# Side-chain choices in a minibinder against an OB-fold protein

The starting design was a helical minibinder of 63 residues. Its first two helices and the loop after them lay across the strands and adjoining loops of its target, a Zn-ribbon domain-containing OB-fold protein from Burkholderiaceae. All structures and binding effects described here were computed, not measured.

Target sequence: MFVPREEGVALLTSCCDACGQVFFPRRQQCLKCGGATRDTEVGPAGRLFSFSTVHMPTVHFKPPYSVGLIELDDGLRIFSPISREEGQAFAVGMPMHARPRVLWTDESGEVDGFEFVPA

Starting binder: GMSEKEEKERLKAFAKAMKDEAKKDKDKAKEFLEQMKIHGIDFRKDAAMSEAIKFMEELLKKQ

Computed backbone of the complex, before any changes:
């Protein structure tokens, strides 16, 4: 799904050879045209397109936590958890950066993922 | 920061943004649902987000 890089996290994407549509997570066939895809990467840089703070618990996330739609290169928009340090504020259009995150811990151990944070 | 009222309105706007992306491109519905699952975030208890999820699930069904 993603790999750590020296500059952050690269998201593992697919790009359609025929129409150029980019997908996350990776897929072998284009959802648009059915054609073959090639392996690509995007990030770690992105821009915050939309965000919210959530005050309702999930199975794994205690409120409050934040979620965002992140616009990456090639116009890909993805859903991601986001976080910030005290004193930072989220704003539409701000630069964001993907980093590794432990999403939760369960019987199988730590579940690794990624999040976006202010750049 | 934002007030509780502003945060509720922002969550409604976020849900609408996801639906708008899915309306333009049903393949985005599939990707967003997969991405929520990847991160383990289940919004079934929030009215705006659960409605958006149902909307995206309906787009993916043949009807």
């Amino acid at each position: 799904m993603f790999v750590p890089r020296e500059e952050g996290v690269a998201l593992l994407t697919s790009c359609c050879d025929a129409c150029g549509q980019v997908f996350f997570p990776r897929r072998q066939q284009c959802l648009k045209c059915g054609g073959a895809t090639r392996d690509t990467e995007v990030g770690p840089a992105g821009r915050l397109f939309s965000f919210s703070t959530v005050h309702m618990p999930t199975v794994h996330f205690k409120p409050p936590y934040s979620v965002g739609l992140i616009e990456l290169d090639d116009g890909l928009r993805i859903f991601s958890p986001i976080s910030r340090e005290e004193g930072q504020a989220f704003a539409v259009g701000m630069p964001m950066h993907a980093r590794p995150r432990v999403l939760w811990t369960d019987e199988s151990g730590e579940v690794d993922g990624f999040e976006f944070v202010p750049a | 920061g934002m007030s509780e009222k502003e945060e509720k309105e922002r969550l409604k706007a976020f849900a609408k943004a996801m639906k708008d992306e899915a309306k333009k491109d049903k393949d985005k519905a599939k990707e967003f649902l997969e991405q929520m699952k990847i991160h383990g975030i289940d919004f079934r208890k929030d009215a705006a987000m659960s409605e958006a999820i149902k909307f995206m699930e309906e787009l993916l069904k043949k009807q």

The binder's first helix set Phe14 against the target's strands, while its second reached from target Phe24 to Pro81. Target Phe79 lay beneath several binder side chains. Each variant was made from, and compared with, the best design so far, called the reference.

## Variant 1

Arg10 to Glu, Asp25 to Tyr and Glu31 to Asp together scored far below the reference. Arg10 had rested against target Phe51 and Ser52, Asp25 had paired with target Lys32, and Glu31 had hydrogen-bonded to the backbone of target Phe24. No reliable pose emerged, leaving the cause unresolved.

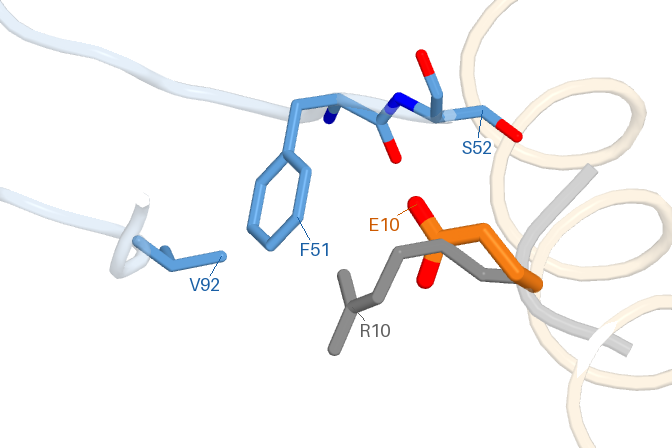
Arg10 to Glu, overlaid on the reference pose near target Phe51 and Ser52, with the old side chain gray, the new orange and target residues blue. Throughout, dashed lines are the polar contacts of just the one model drawn; the description keeps to bonds found in a majority of the models.

## Variant 2

For His39 to Phe, the predicted effect was positive. In helix 2, histidine had touched target Pro81, Leu103 and Phe114; phenylalanine kept these and added target Phe79 and Ser80. A nonpolar ring probably suited this hydrophobic patch better than imidazole. This variant became the reference.

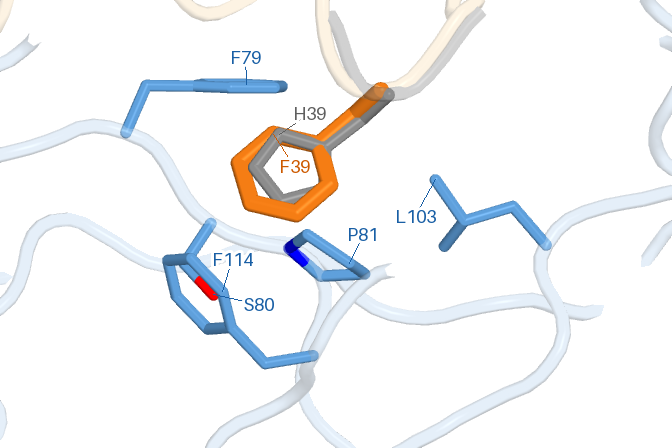
His39 to Phe among target Phe79, Ser80, Pro81, Leu103 and Phe114.

## Variant 3

Phe43 to Asp scored about level with the reference and was not kept. This loop residue exchanged contacts with target Val54, Val67 and Phe79 for target Thr58. Binder Ile41 newly reached target Val67, perhaps offsetting the missing ring.

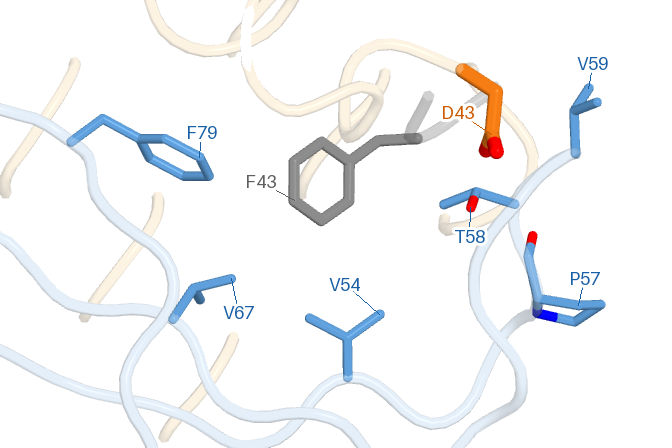
Phe43 to Asp near target Val54, Thr58, Val67 and Phe79.

## Variant 4

Arg10 to Tyr with Glu34 to Phe was expected to reduce affinity. Tyr10 still met target Phe51 and Ser52. Phe34 gained target Met1 but gave up glutamate's salt bridge to target Arg27, and binder Ile38 left target Pro25. The two substitutions' effects could not be separated.

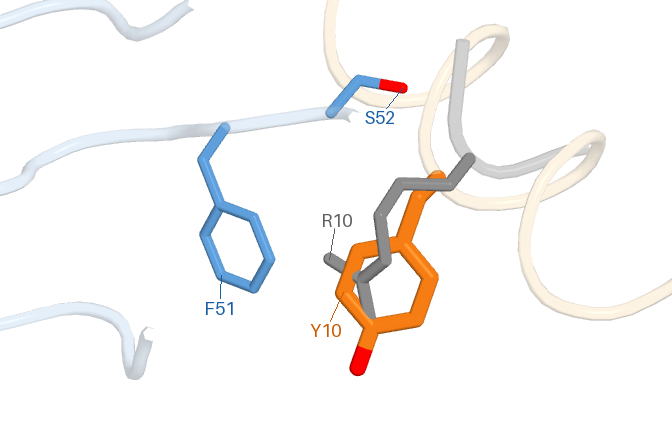
Arg10 to Tyr beside target Phe51 and Ser52.

## Variant 5

Ile41 to Phe and Asp46 to Gln scored above the reference, and both loop substitutions were carried forward. Phe41 retained target Phe61, Tyr65 and Phe79 and added target Val67 and Pro81, while position 46 stayed against target Met56. Fuller packing among aromatic neighbors was a plausible explanation, although Gln46 may have contributed.

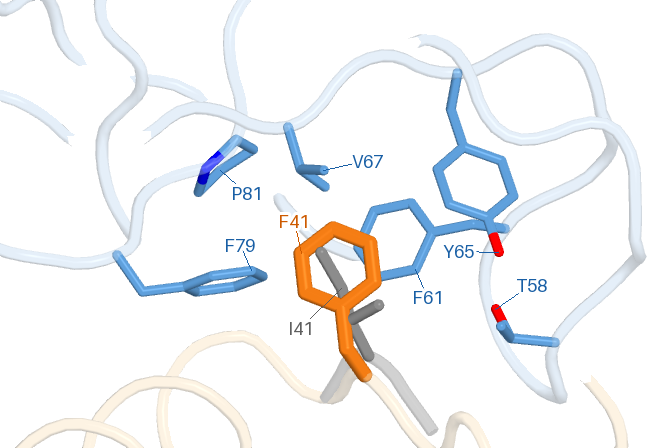
Ile41 to Phe among target Phe61, Tyr65, Val67, Phe79 and Pro81.

## Variant 6

With Arg10 to Leu, Asp25 to Glu and Gln35 to Phe, the predicted effect was strongly negative. The binder could not be placed with confidence. Gln35, in helix 2, had hydrogen-bonded to the target backbone at Phe24 and Phe79. A phenyl ring cannot replace an amide in that role, which may have been part of the cost.

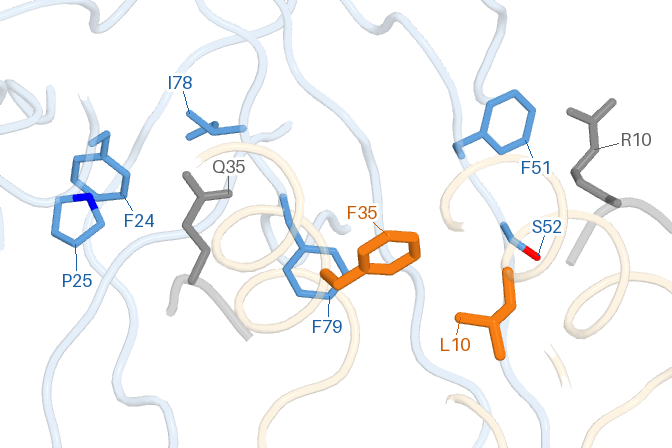
Gln35 to Phe and Arg10 to Leu, overlaid on the reference pose near target Phe24, Phe51, Ser52 and Phe79.

## Variant 7

Leu11 to Glu scored below the reference. In helix 1, leucine had lain against target Ser52 and Val54, with a backbone hydrogen bond to the serine. Glutamate only grazed that serine, suggesting that a charged group sat poorly against this strand.

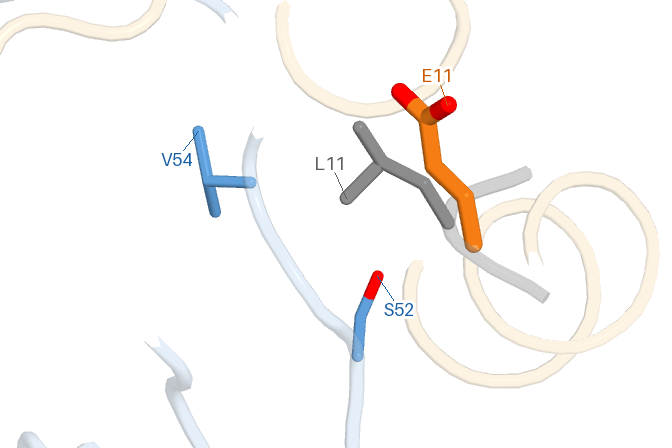
Leu11 to Glu beside target Ser52 and Val54.

## Variant 8

Arg10 to Pro, Phe39 to His and Asp42 to Ala were together expected to reduce affinity. Proline, which tends to disrupt helices, scarcely reached target Phe51 and Ser52. His39 surrendered target Phe79 and Ser80, undoing the earlier gain, and Ala42 lost a hydrogen bond to the backbone of target Val59. Each could have contributed.

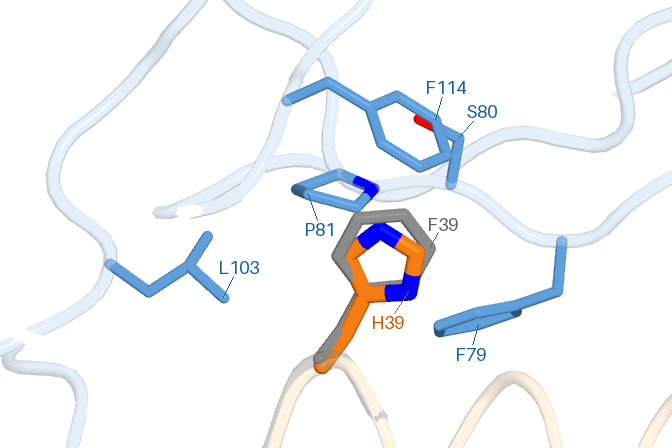
Phe39 to His among target Phe79, Ser80, Pro81, Leu103 and Phe114.

## Variant 9

Combining Leu11 to Phe, Asp25 to Met and Gln35 to Gly had a strongly negative predicted effect, with no dependable pose. Methionine could not reproduce Asp25's polar links to target Gln21 and Lys32. Glycine removed the amide that bonded to the target backbone and may also have loosened helix 2.

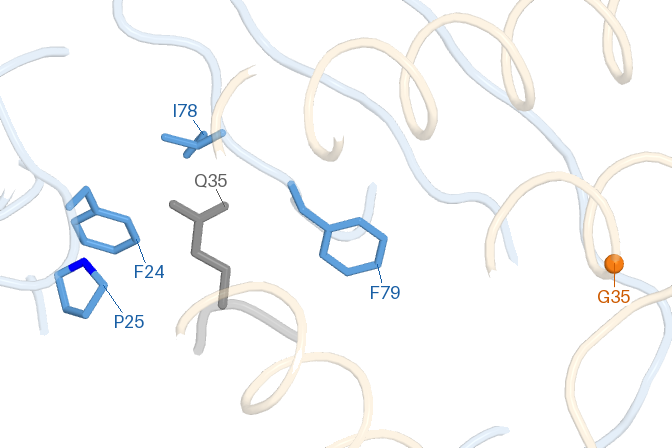
Gln35 to Gly, overlaid on the reference pose near target Phe24, Ile78 and Phe79.

## Variant 10

Glu7 to Lys with Leu11 to Asn scored below the reference. Lys7 still touched target His55 but lacked glutamate's hydrogen bond to it. Asn11 hydrogen-bonded to target Ser52 without leucine's packing there and at target Val54. Either loss might have weakened the seating of helix 1.

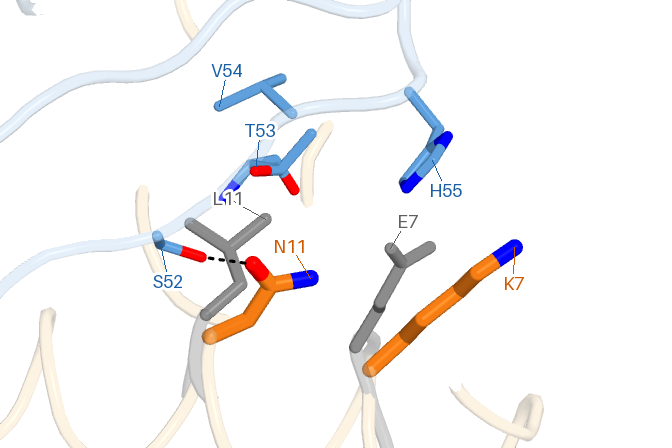
Leu11 to Asn and Glu7 to Lys near target Ser52, Val54 and His55.

## Variant 11

Glu7 to Phe, Phe39 to Tyr and Phe43 to Trp were expected to reduce affinity sharply. Phe7 lost the hydrogen bond to target His55, and Tyr39 lost target Ser80 and Phe114. Trp43 gained a hydrogen bond to target Tyr65, but binder Phe41 left target Pro81. The larger rings may have crowded one another.

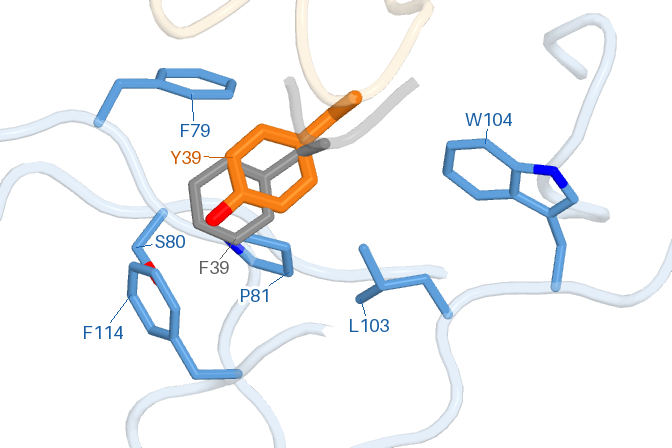
Phe39 to Tyr near target Phe79, Pro81, Leu103 and Phe114.

## Variant 12

The predicted effect of Met18 to Leu, Ile38 to Met and Lys45 to His was positive, and all three entered the reference. Ile38 had touched only target Pro25; the longer, flexible methionine also reached target Met1 and Phe24. Leu18 kept target Leu69 but lost target Phe79, and His45 made only faint contact with target Met56. The contacts pointed to Met38, but no variant isolated it.

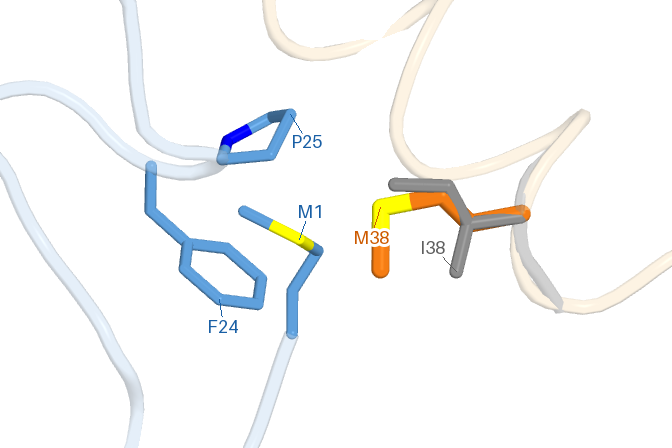
Ile38 to Met beside target Met1, Phe24 and Pro25.

## Variant 13

Leu11 to Glu with Leu18 to Met scored far below the reference. The pose shifted: Glu11 lost the backbone hydrogen bond to target Ser52, and Met18 left target Leu69. Since earlier references had accommodated Met18, glutamate was the likelier cause.

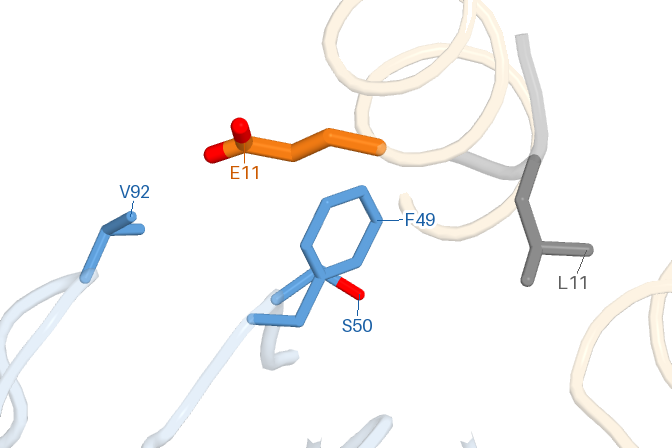
Leu11 to Glu near target Phe49, Ser50 and Val92, with the old binder overlaid on the new pose.

## Variant 14

For Glu34 to Leu, Met36 to Pro and Phe43 to Asp, the predicted effect was strongly negative. Leu34 and Asp43 made no lasting target contact, and binder Arg10 and Leu11 lost target Ser52. Pro36 still touched target Phe79 but, lacking a backbone amide hydrogen, may have distorted helix 2.

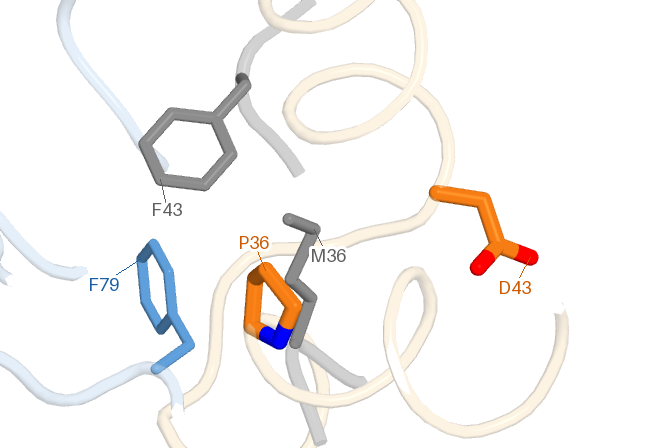
Phe43 to Asp and Met36 to Pro near target Phe79, with the old binder overlaid on the new pose.

## Variant 15

Arg10 to Leu and Phe39 to Ile were expected to reduce affinity greatly. No trustworthy pose was available to explain this. Branched isoleucine may have covered the patch around target Pro81 less well than a flat ring, but losing Arg10 could also have mattered.

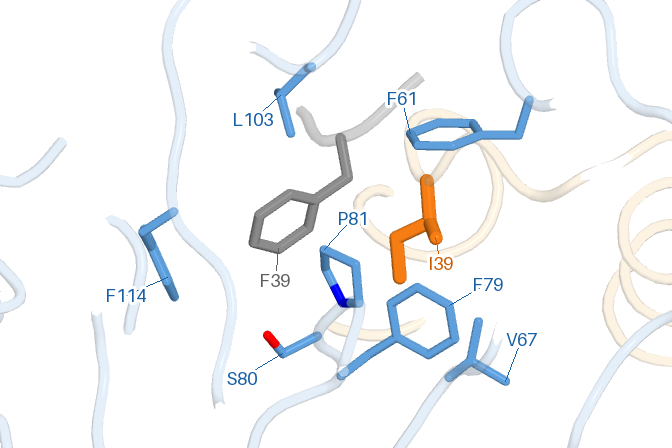
Phe39 to Ile, overlaid on the reference pose near target Phe79, Pro81, Leu103 and Phe114.

## Variant 16

Glu34 to Lys with Gln46 to Asn left predicted affinity essentially unchanged, so the reference stood. Lys34 stayed against target Pro25 without the salt bridge to target Arg27, and Asn46 only brushed target Val54 and Met56. That salt bridge therefore appeared dispensable.

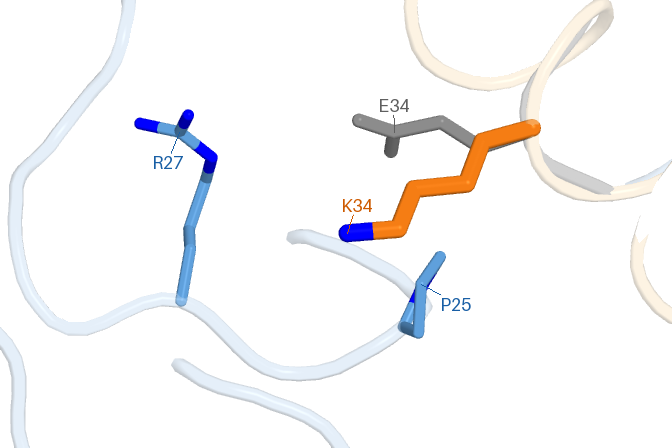
Glu34 to Lys beside target Pro25 and Arg27.

## Variant 17

Phe14 to Met scored below the reference. Methionine preserved contacts with target Ser50, Phe51, Val67, Gly68 and Phe79 but lost target Ser52 and Leu69. The ring's breadth, as well as its hydrophobicity, seemed to matter on these strands.

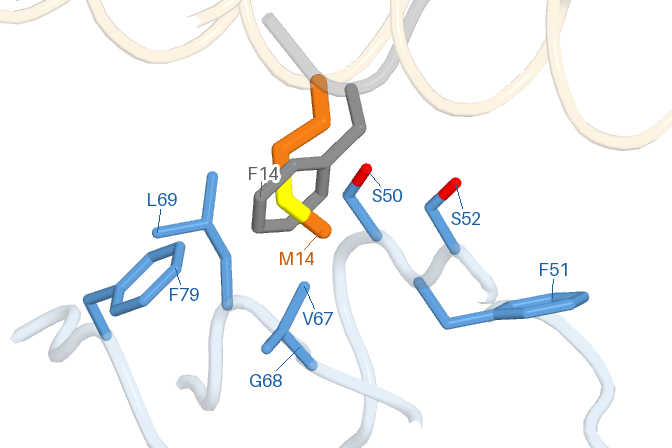
Phe14 to Met among target Phe51, Ser52, Val67, Leu69 and Phe79.

## Variant 18

Phe41 to Val with Met49 to Thr had a strongly negative predicted effect. The smaller valine lost target Phe61 and Pro81, while Thr49, in helix 3, gave up a marginal contact with target Phe79. An underfilled aromatic site was a plausible cause, though threonine may also have destabilized its helix.

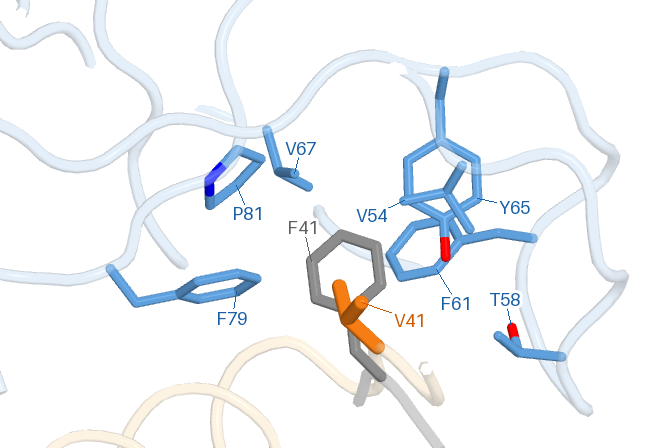
Phe41 to Val among target Phe61, Tyr65, Val67, Phe79 and Pro81.

## The final design and the target's preferences

Variant 12 was the best design and scored far above the start. It carried Met18 to Leu, Ile38 to Met, His39 to Phe, Ile41 to Phe, Lys45 to His and Asp46 to Gln.

Final binder: GMSEKEEKERLKAFAKALKDEAKKDKDKAKEFLEQMKMFGFDFRHQAAMSEAIKFMEELLKKQ

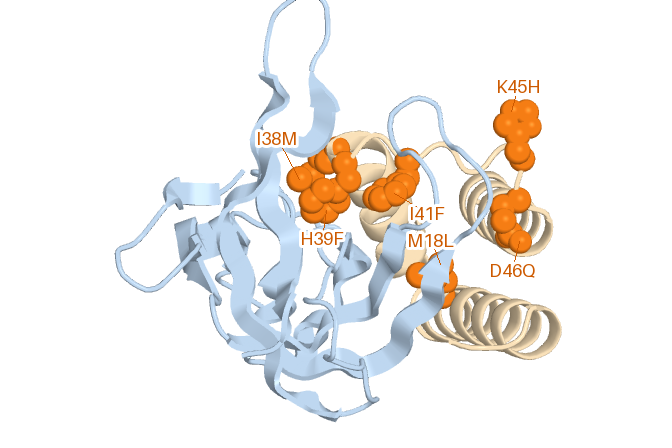
The final complex, with the target pale blue, the binder pale orange and side chains that differ from the start as orange spheres.

The predictions favored phenylalanine at binder positions 14, 39 and 41, covering the hydrophobic surface around target Phe79, and leucine at 11 against target Ser52. Single substitutions supported positions 11, 14 and 39; the evidence for Phe41, and for a long, flexible side chain at 38, came from combinations.

They also favored keeping the binder's polar Glu7, Arg10, Asp25, Glu31 and Gln35, although none was changed alone. Binder positions 34, 43 and 46 tolerated some substitutions. The predictions argued against polar side chains at 11, smaller or more polar replacements for the three central rings and, less directly, proline or glycine within the contacting helices.